# Designing a minibinder against a HicB-like antitoxin

This site asks a binder to cover exposed hydrophobic side chains while accommodating the aspartates and glutamates around them, which are costly to take out of water without polar partners. The target is a bacterial protein containing the HicB-like antitoxin domain of a toxin-antitoxin system, and the binder is a helical minibinder of 89 residues. All structures and effects here come from computational predictions of the interface, not from measurement.

Target sequence: MRYPIVVHKDSDSDYGVTVPDIPGCFSAGDTLDTAIENAIEAIECHVEGLLIDGEDIPQPGFAEVHHQNPDFEGGTWAIASVDLSKLSGKAKRINITVPERLLTKIDAKATELGENRSNFLVTAAMEYMSKSV

Starting binder: SDEPLELVLKFLNRNMKLLREFLERLAKESGEDSEEAEEEFEEIIEEAREELEEESEDLDEEDREEVEERFKRYTKQYYKFLKYILKRR

Backbone model:
């Protein structure tokens, strides 16, 4: 899953990070690189907490949606790539049957996104559940 | 799922929400002494730790370790954000 993040720095501060699509999720770092790394871990922690509470996981929006929000003005935009397949400390191995040609498309898309099969399928399932009526 | 562990983890989440709300309030305020803010944050964390230890008494060692691991992961991020807030002031 790919969340836009906003990095802020005042002249004497560290780098502060907020996640526009996940209210209450924040982190910081003493360099831009560490701030981004810490943001990924903060998102993982926050999402794990939401799952424990049985809450929906916020879907990442496009950064362009948030560019008009003055709360994020003056920040540096980046993308935090989160592997949802590693959020469970007690992962369960399952077997599923997928039509061969469809599986080829799934794997090709996962590779294009820089994801493994497990993360792609978990992300897609969570996105679908968030949009179901 | 292990209902006792799940209940303790939900209790952990409630405590972490209090810490997030403290940090959000601190981020909006000005004039609070950095030393006083850090002390208040430490008090909230220590109270949360003590309560979690009590709630975890009936868990086995592996489950208590999971609760402690999650507590440390959350609070590590909150300390970093606290430092950022205090330095920008």
């Amino acid at each position: 899953m790919r969340y836009p993040i906003v990095v802020h720095k005042d002249s004497d501060s560290d780098y502060g990070v907020t996640v526009p699509d996940i209210p209450g999720c924040f982190s910081a770092g003493d360099t831009l690189d560490t701030a981004i790394e810490n943001a990924i871990e903060a998102i993982e922690c926050h999402v794990e907490g939401l799952l424990i509470d049985g809450e929906d996981i916020p879907q990442p929006g496009f950064a362009e949606v948030h560019h008009q929000n003055p709360d994020f003005e003056g920040g540096t935009w980046a993308i935090a790539s989160v592997d949802l397949s590693k959020l469970s400390g007690k992962a369960k191995r399952i077997n599923i049957t997928v039509p061969e040609r469809l599986l080829t498309k799934i794997d090709a898309k996962a590779t294009e996104l820089g994801e493994n099969r497990s993360n792609f399928l978990v992300t897609a399932a969570m996105e679908y559940m968030s949009k179901s009526v | 799922s292990d209902e006792p562990l799940e209940l303790v983890l939900k209790f952990l989440n409630r405590n972490m929400k209090l810490l997030r709300e403290f940090l959000e309030r601190l981020a909006k305020e000005s004039g609070e002494d950095s030393e006083e803010a850090e002390e208040e944050f430490e008090e909230i964390i220590e109270e949360a730790r003590e309560e979690l230890e009590e709630e975890s008494e009936d868990l086995d060692e592996e489950d208590r370790e999971e609760v402690e691991e999650r507590f440390k992961r959350y609070t590590k991020q909150y300390y970093k954000f606290l430092k950022y807030i205090l330095k920008r002031r």

Binder helix 1 runs from target I52 and D53 toward F26. Binder helix 3 crosses the acidic target helix bearing E41, E44 and E48, passes over the strand at F26 to A28, and ends by the loop at D10 to D14. Each round modifies the running best, initially the starting binder.

## Round 1: L5R

L5R, early in helix 1, leaves predicted binding about the same. The leucine has no stable contact with the target, and the arginine brings a positive charge near target K90. Any repulsion seems to matter little, and the replacement is not kept.

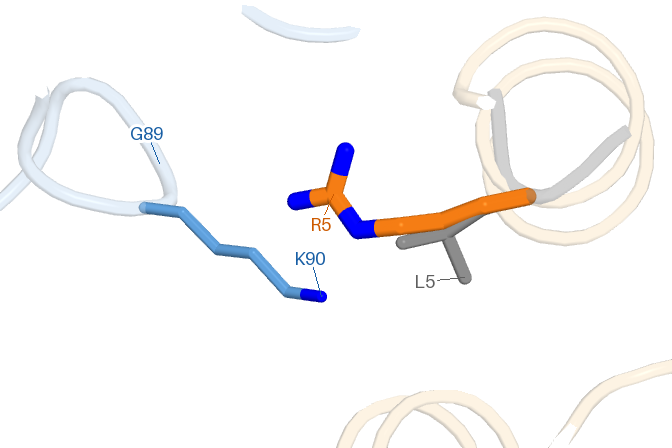
L5R near target G89 and K90, with the old side chain gray, the new one orange and target residues blue. Only one of the repeated predictions is pictured each time, with dashes for its possible hydrogen bonds; some don't hold up in repeat predictions, and the text doesn't count them.

## Round 2: R73G, F81T and Y84F

Together, R73G, F81T and Y84F in helix 3 are expected to reduce affinity sharply. In the running best, R73 forms salt bridges with target E44 and E48, F81 rests on target F26 and S27, and Y84 covers target S13 to G16 and A28. The variant cannot be placed reliably, so its contacts are unknown. Lost charge pairing, lost bulk and glycine's tendency to loosen helices are all plausible causes.

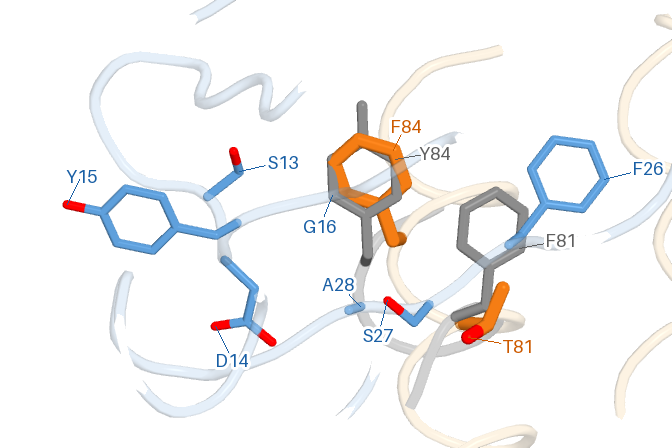
Y84F and F81T beside target S13 to G16 and F26 to A28.

## Round 3: F81L

With F81L alone, the design underperforms in silico. Leucine still meets target F26 but no longer S27, and in helix 1, binder R20 and L23 lose their own contacts with F26. The broad phenyl ring may therefore support a cluster involving both binder helices, which the smaller leucine cannot maintain.

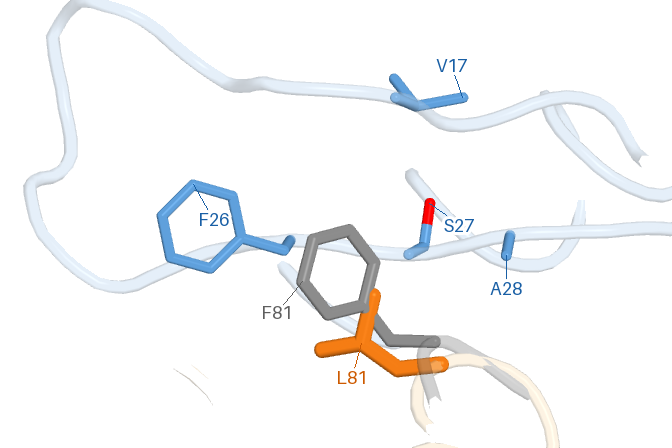
F81L with target V17, F26, S27 and A28.

## Round 4: R20Q, R70K and Y84L

Predicted binding is much weaker with R20Q in helix 1 plus R70K and Y84L in helix 3. Q20 keeps target G24 and F26 but misses H46, while K70 keeps the salt bridge to target E48 but leaves I52. L84 retains only target D14 and A28 from the tyrosine's wider footprint. Each new side chain covers less of the site, though their shares of the loss cannot be separated.

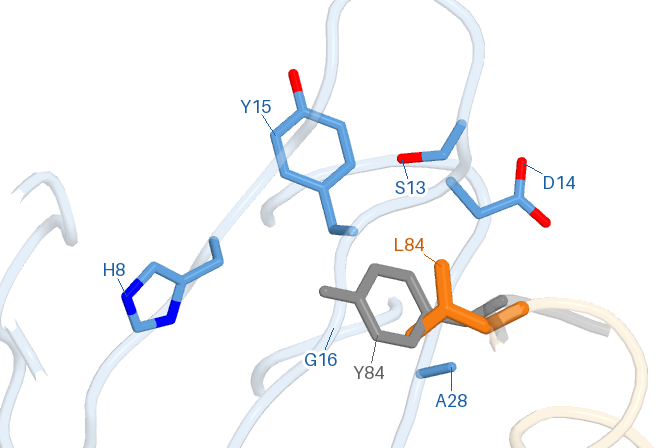
Y84L among target H8, S13 to G16 and A28.

## Round 5: K10E

The helix 1 charge reversal K10E is expected to reduce affinity. Both side chains lie against target I52, but binder N13 loses its packing with target D53, and binder R20 with target G24. A likely explanation is that a carboxylate is unwelcome so near the acidic D53.

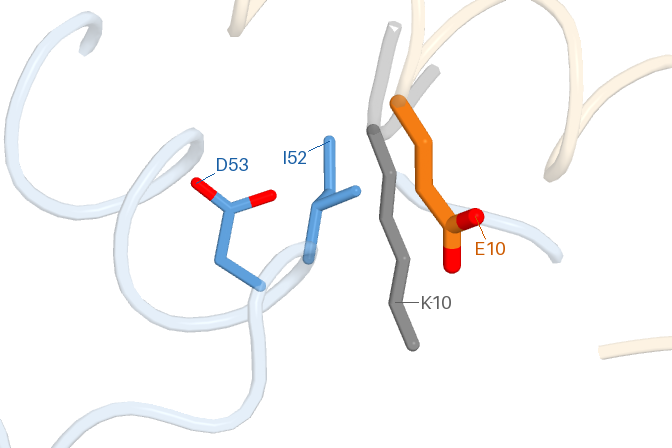
K10E next to target I52 and D53.

## Round 6: Q77N

Q77N, in helix 3, performs on a par with the running best in silico and is not kept. Glutamine hydrogen-bonds to target E41 and contacts N38 and A42, whereas the shorter asparagine only grazes this area. Binder K83 also loses its salt bridge to target D14. These interactions apparently contribute little net benefit.

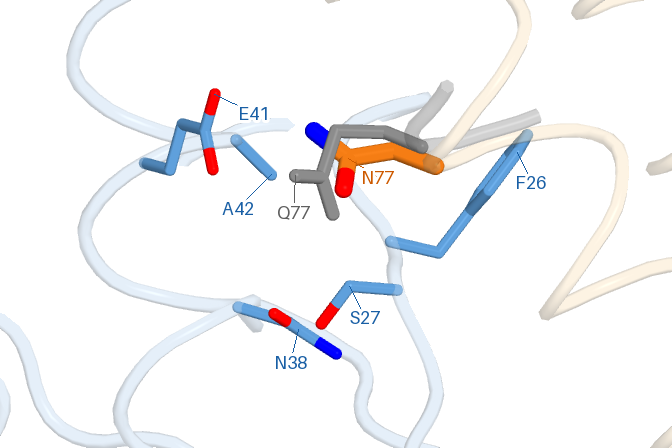
Q77N facing target F26, S27, N38, E41 and A42.

## Round 7: R20L

The helix 1 variant R20L is expected to be a weaker binder. Leucine preserves contact with target G24 and F26 but falls short of H46, and binder L23 and Y78 both come away from F26. Hydrophobicity alone seems a poor substitute for arginine's long chain and flat guanidinium group, which can lie against aromatic rings.

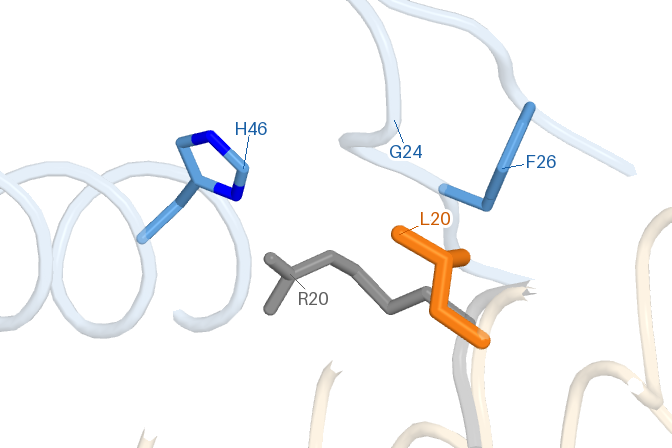
R20L with target G24, F26 and H46.

## Round 8: R20H

R20H, at the same position, underperforms in silico. Histidine adds a hydrogen bond to the backbone of target G24 but gives up F26 and H46, and binder Y78 again loses F26. A new salt bridge from binder K17 to target D53 does not compensate. As with leucine, limited reach may be the problem.

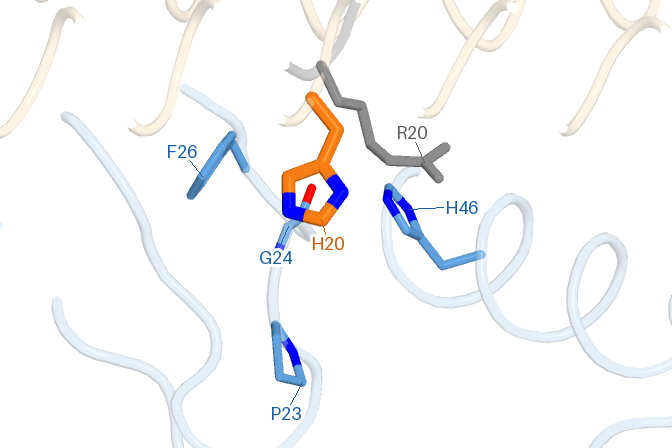
R20H beside target P23, G24, F26 and H46.

## Round 9: L9S, R20K and K76L

Combining L9S and R20K in helix 1 with K76L in helix 3 makes predicted binding far weaker. S9 stays on target I52 and gains hydrogen bonds to D53 and the G49 backbone, but binder N13 loses its hold on G49. K20 contacts only target G24, and L76 drops a marginal contact with target E41. Lysine evidently does not reproduce arginine's packing at position 20 despite its charge, although the other replacements may share the blame.

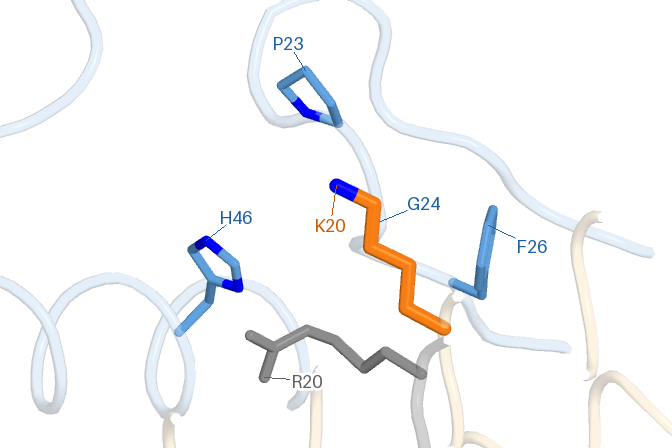
R20K near target P23, G24, F26 and H46.

## Round 10: L9V, Y74M and R88A

A design with L9V in helix 1, Y74M in helix 3 and R88A in the terminal loop underperforms by a wide margin in silico. V9 and A88 still touch target I52 and D10, respectively. M74 stays against target C45 but lacks the tyrosine's hydrogen bond to its backbone, and binder R20 and Y78 lose target F26. That hydrogen bond may help seat helix 3, but this round does not isolate it.

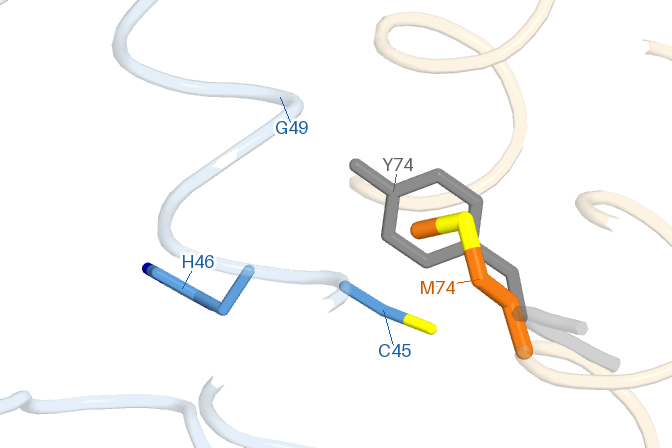
Y74M against target C45, H46 and G49.

## Round 11: R70I, R73H and F81Y

The helix 3 replacements R70I, R73H and F81Y are expected to reduce affinity greatly. I70 gives up the salt bridge to target E48, and H73 touches target E41 and C45 without arginine's bridges to E44 and E48. Y81 contacts target F26 and S27 as phenylalanine does. Lost charge pairing along the acidic helix is thus the most apparent explanation.

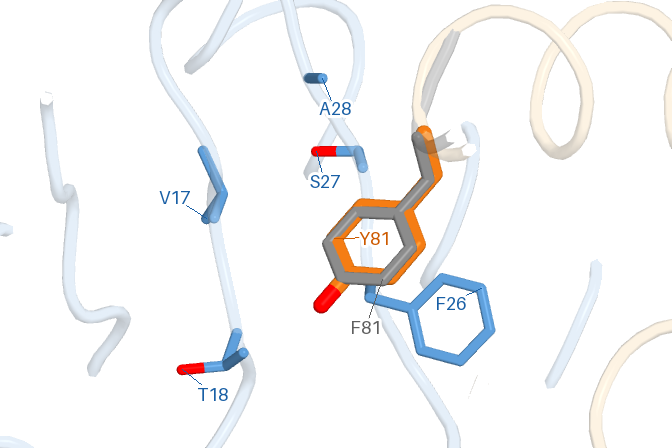
F81Y with target V17, T18 and F26 to A28.

## Round 12: Q77H

Q77H, in helix 3, outperforms the running best in silico. Histidine keeps the hydrogen bond to target E41 and the packing with N38 and A42, and also touches and hydrogen-bonds to target S27. Its ring has two nitrogens and seems suited to linking the target's helix and strand, which asparagine scarcely reaches. Binder F81 gains target T18, while binder K80 loses its hydrogen bond to target N38. Q77H is carried forward.

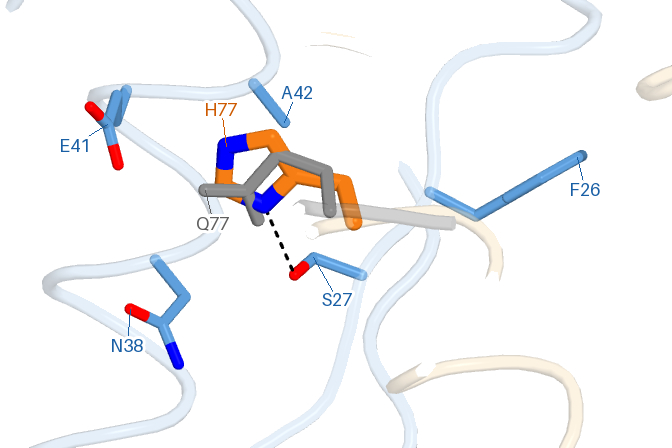
Q77H amid target F26, S27, N38, E41 and A42.

## Round 13: Y84F

Predicted binding is essentially unchanged by Y84F, late in helix 3. Phenylalanine keeps the tyrosine's current contacts with target H8, S13, D14 and G16 and adds Y15. This suggests that the ring does the work and the hydroxyl is dispensable. The running best retains Y84.

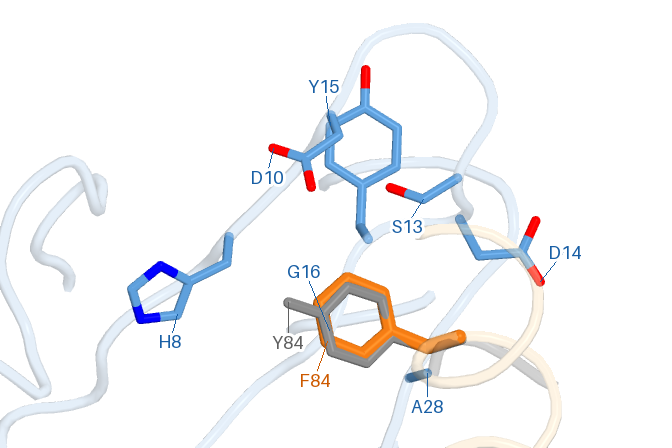
Y84F beside target H8, D10, S13 to G16 and A28.

## Round 14: R70I, Y84R and R88Y

With R70I and Y84R in helix 3 and R88Y just beyond it, the design is expected to be a much weaker binder. The original residues supply a salt bridge to target E48, a ring over target H8, S13, D14 and G16, and a contact with target D10, respectively. No dependable arrangement of the new complex emerges, so blaming the lost bridge or ring is only an inference.

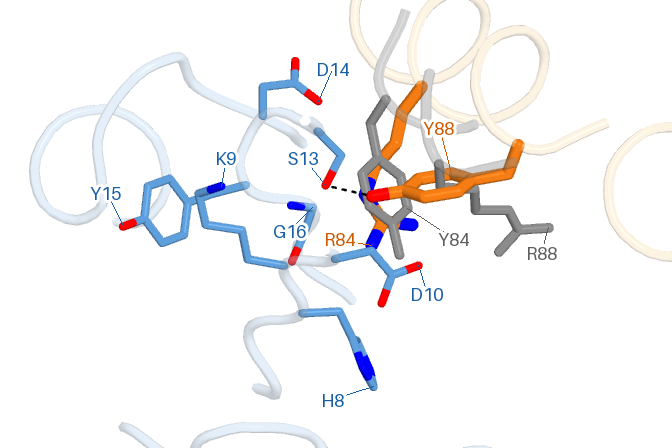
Y84R and R88Y near target H8 to D10 and S13 to G16.

## Round 15: P4M

P4M, at the start of helix 1, is expected to leave affinity much as it is. Neither proline nor methionine engages the target consistently, which fits a position outside the interface. The proline stays.

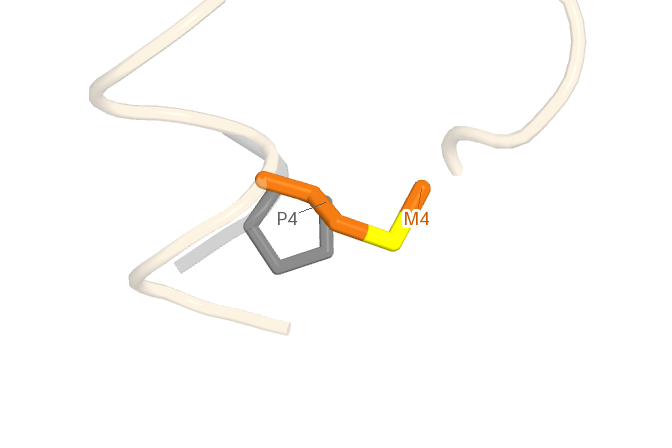
P4M, with no target residue near enough to draw.

## Round 16: E24L, K83E and K87F

E24L in helix 1, with K83E and K87F in helix 3, roughly matches the running best in silico. L24 trades a hydrogen bond to the target G24 backbone for packing on F26. E83 puts a like charge beside target D14 in place of a salt bridge, and F87 adds target D12 to the existing S13 contact. Gains may offset losses, or these positions may simply be tolerant. None of the replacements is kept.

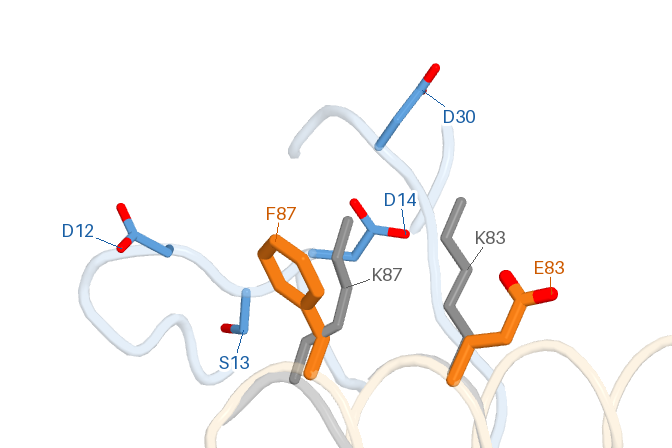
K87F and K83E with target D12, S13, D14 and D30.

## Round 17: K76Y, Y84K and R88Q

Predicted binding is far weaker after K76Y and Y84K in helix 3 and R88Q in the terminal loop. The replacements remove the lysine now paired with target E41, the ring at position 84 and the arginine by target D10. The variant's placement is too uncertain to assign new contacts. As in rounds 4 and 14, a large loss accompanies a non-aromatic residue at 84, always alongside other changes.

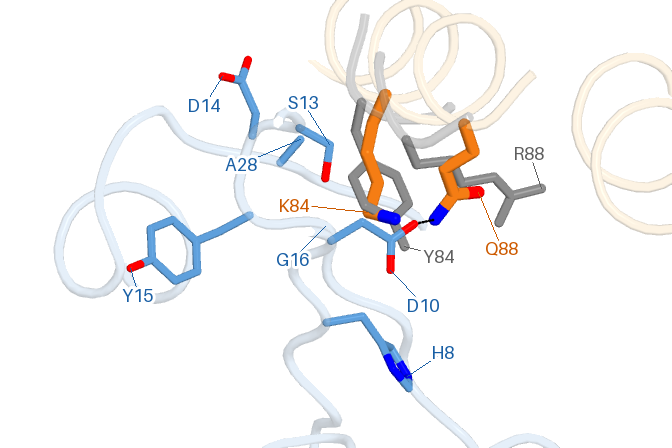
Y84K and R88Q by target H8, D10, S13 to G16 and A28.

## Round 18: R20F, Y74N and F81Y

The variant with R20F in helix 1 and Y74N and F81Y in helix 3 underperforms in silico. F20 meets target G24 and F26 but not H46. N74 only brushes target C45 and loses the backbone hydrogen bond, while Y81 preserves contact with target T18, F26 and S27. The contacts point toward positions 20 and 74 without distinguishing between them.

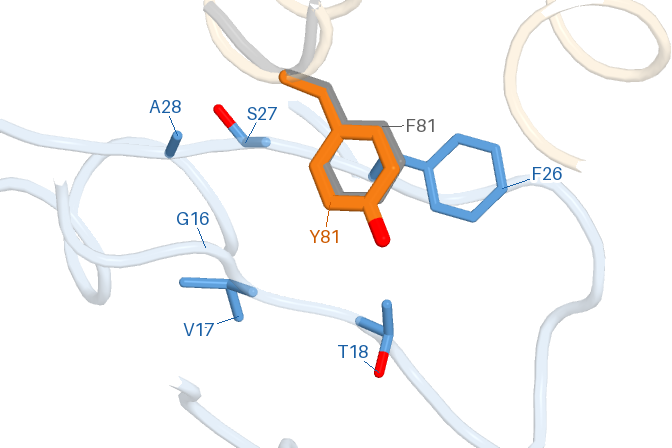
F81Y over target G16 to T18 and F26 to A28.

## Round 19: K10Q, R64K and K87Q

K10Q in helix 1, together with R64K and K87Q in helix 3, is expected to enhance affinity. Q10 still lies against target I52 and now hydrogen-bonds to its backbone. Q87 keeps target S13 and adds packing and a backbone hydrogen bond at D14. Position 64 has no lasting target contact either way, and binder R70 gains contact with target I52. The glutamine amides, able to donate and accept hydrogen bonds, plausibly secure both ends of the interface, though neither is tested alone. All three replacements are carried forward.

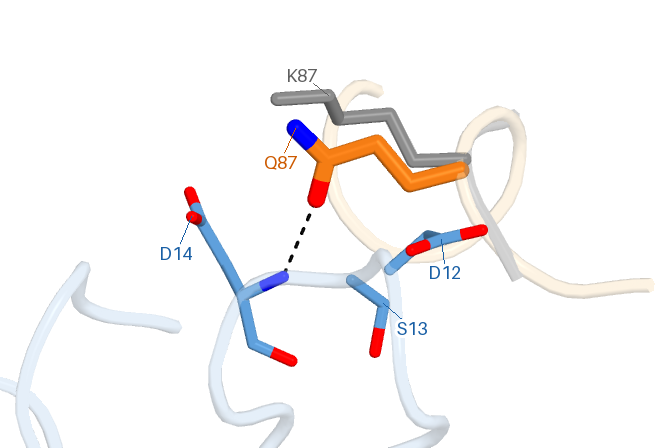
K87Q next to target D12, S13 and D14.

## The resulting design: K10Q, R64K, Q77H and K87Q

The overall best combines rounds 12 and 19. Its interface is modelled with confidence, and it is expected to be a stronger binder than the starting design.

Final binder: SDEPLELVLQFLNRNMKLLREFLERLAKESGEDSEEAEEEFEEIIEEAREELEEESEDLDEEDKEEVEERFKRYTKHYYKFLKYILQRR

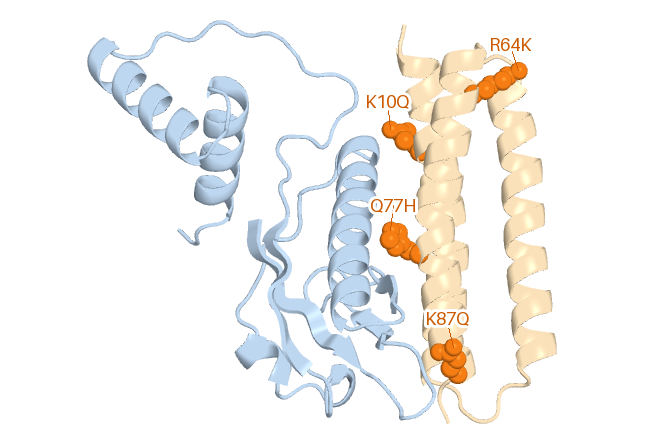
The whole final complex, with the target pale blue, the binder pale orange and the K10Q, R64K, Q77H and K87Q side chains as orange spheres.

## What this target wants from a binder

Around target F26, the predictions favor large side chains with flat faces: phenylalanine at binder position 81 and arginine at 20, the only residue tried there that also reaches target H46. At 77 they favor histidine, which links target S27 and E41. Single replacements support all of these preferences.

Combined replacements suggest, less firmly, keeping arginines at binder positions 70 and 73 opposite the target's glutamates, tyrosine at 74 for the target C45 backbone, and glutamines at 10 and 87 for backbone hydrogen bonds at the edges. Position 84 appears to need an aromatic ring, with tyrosine and phenylalanine serving about equally.

The predictions argue against glutamate at binder position 10, shorter side chains at 20, leucine at 81, and combinations that strip helix 3 of its interface arginines or aromatic rings. The replacements tried at positions 4 and 5, away from the main contacts, bring no predicted benefit.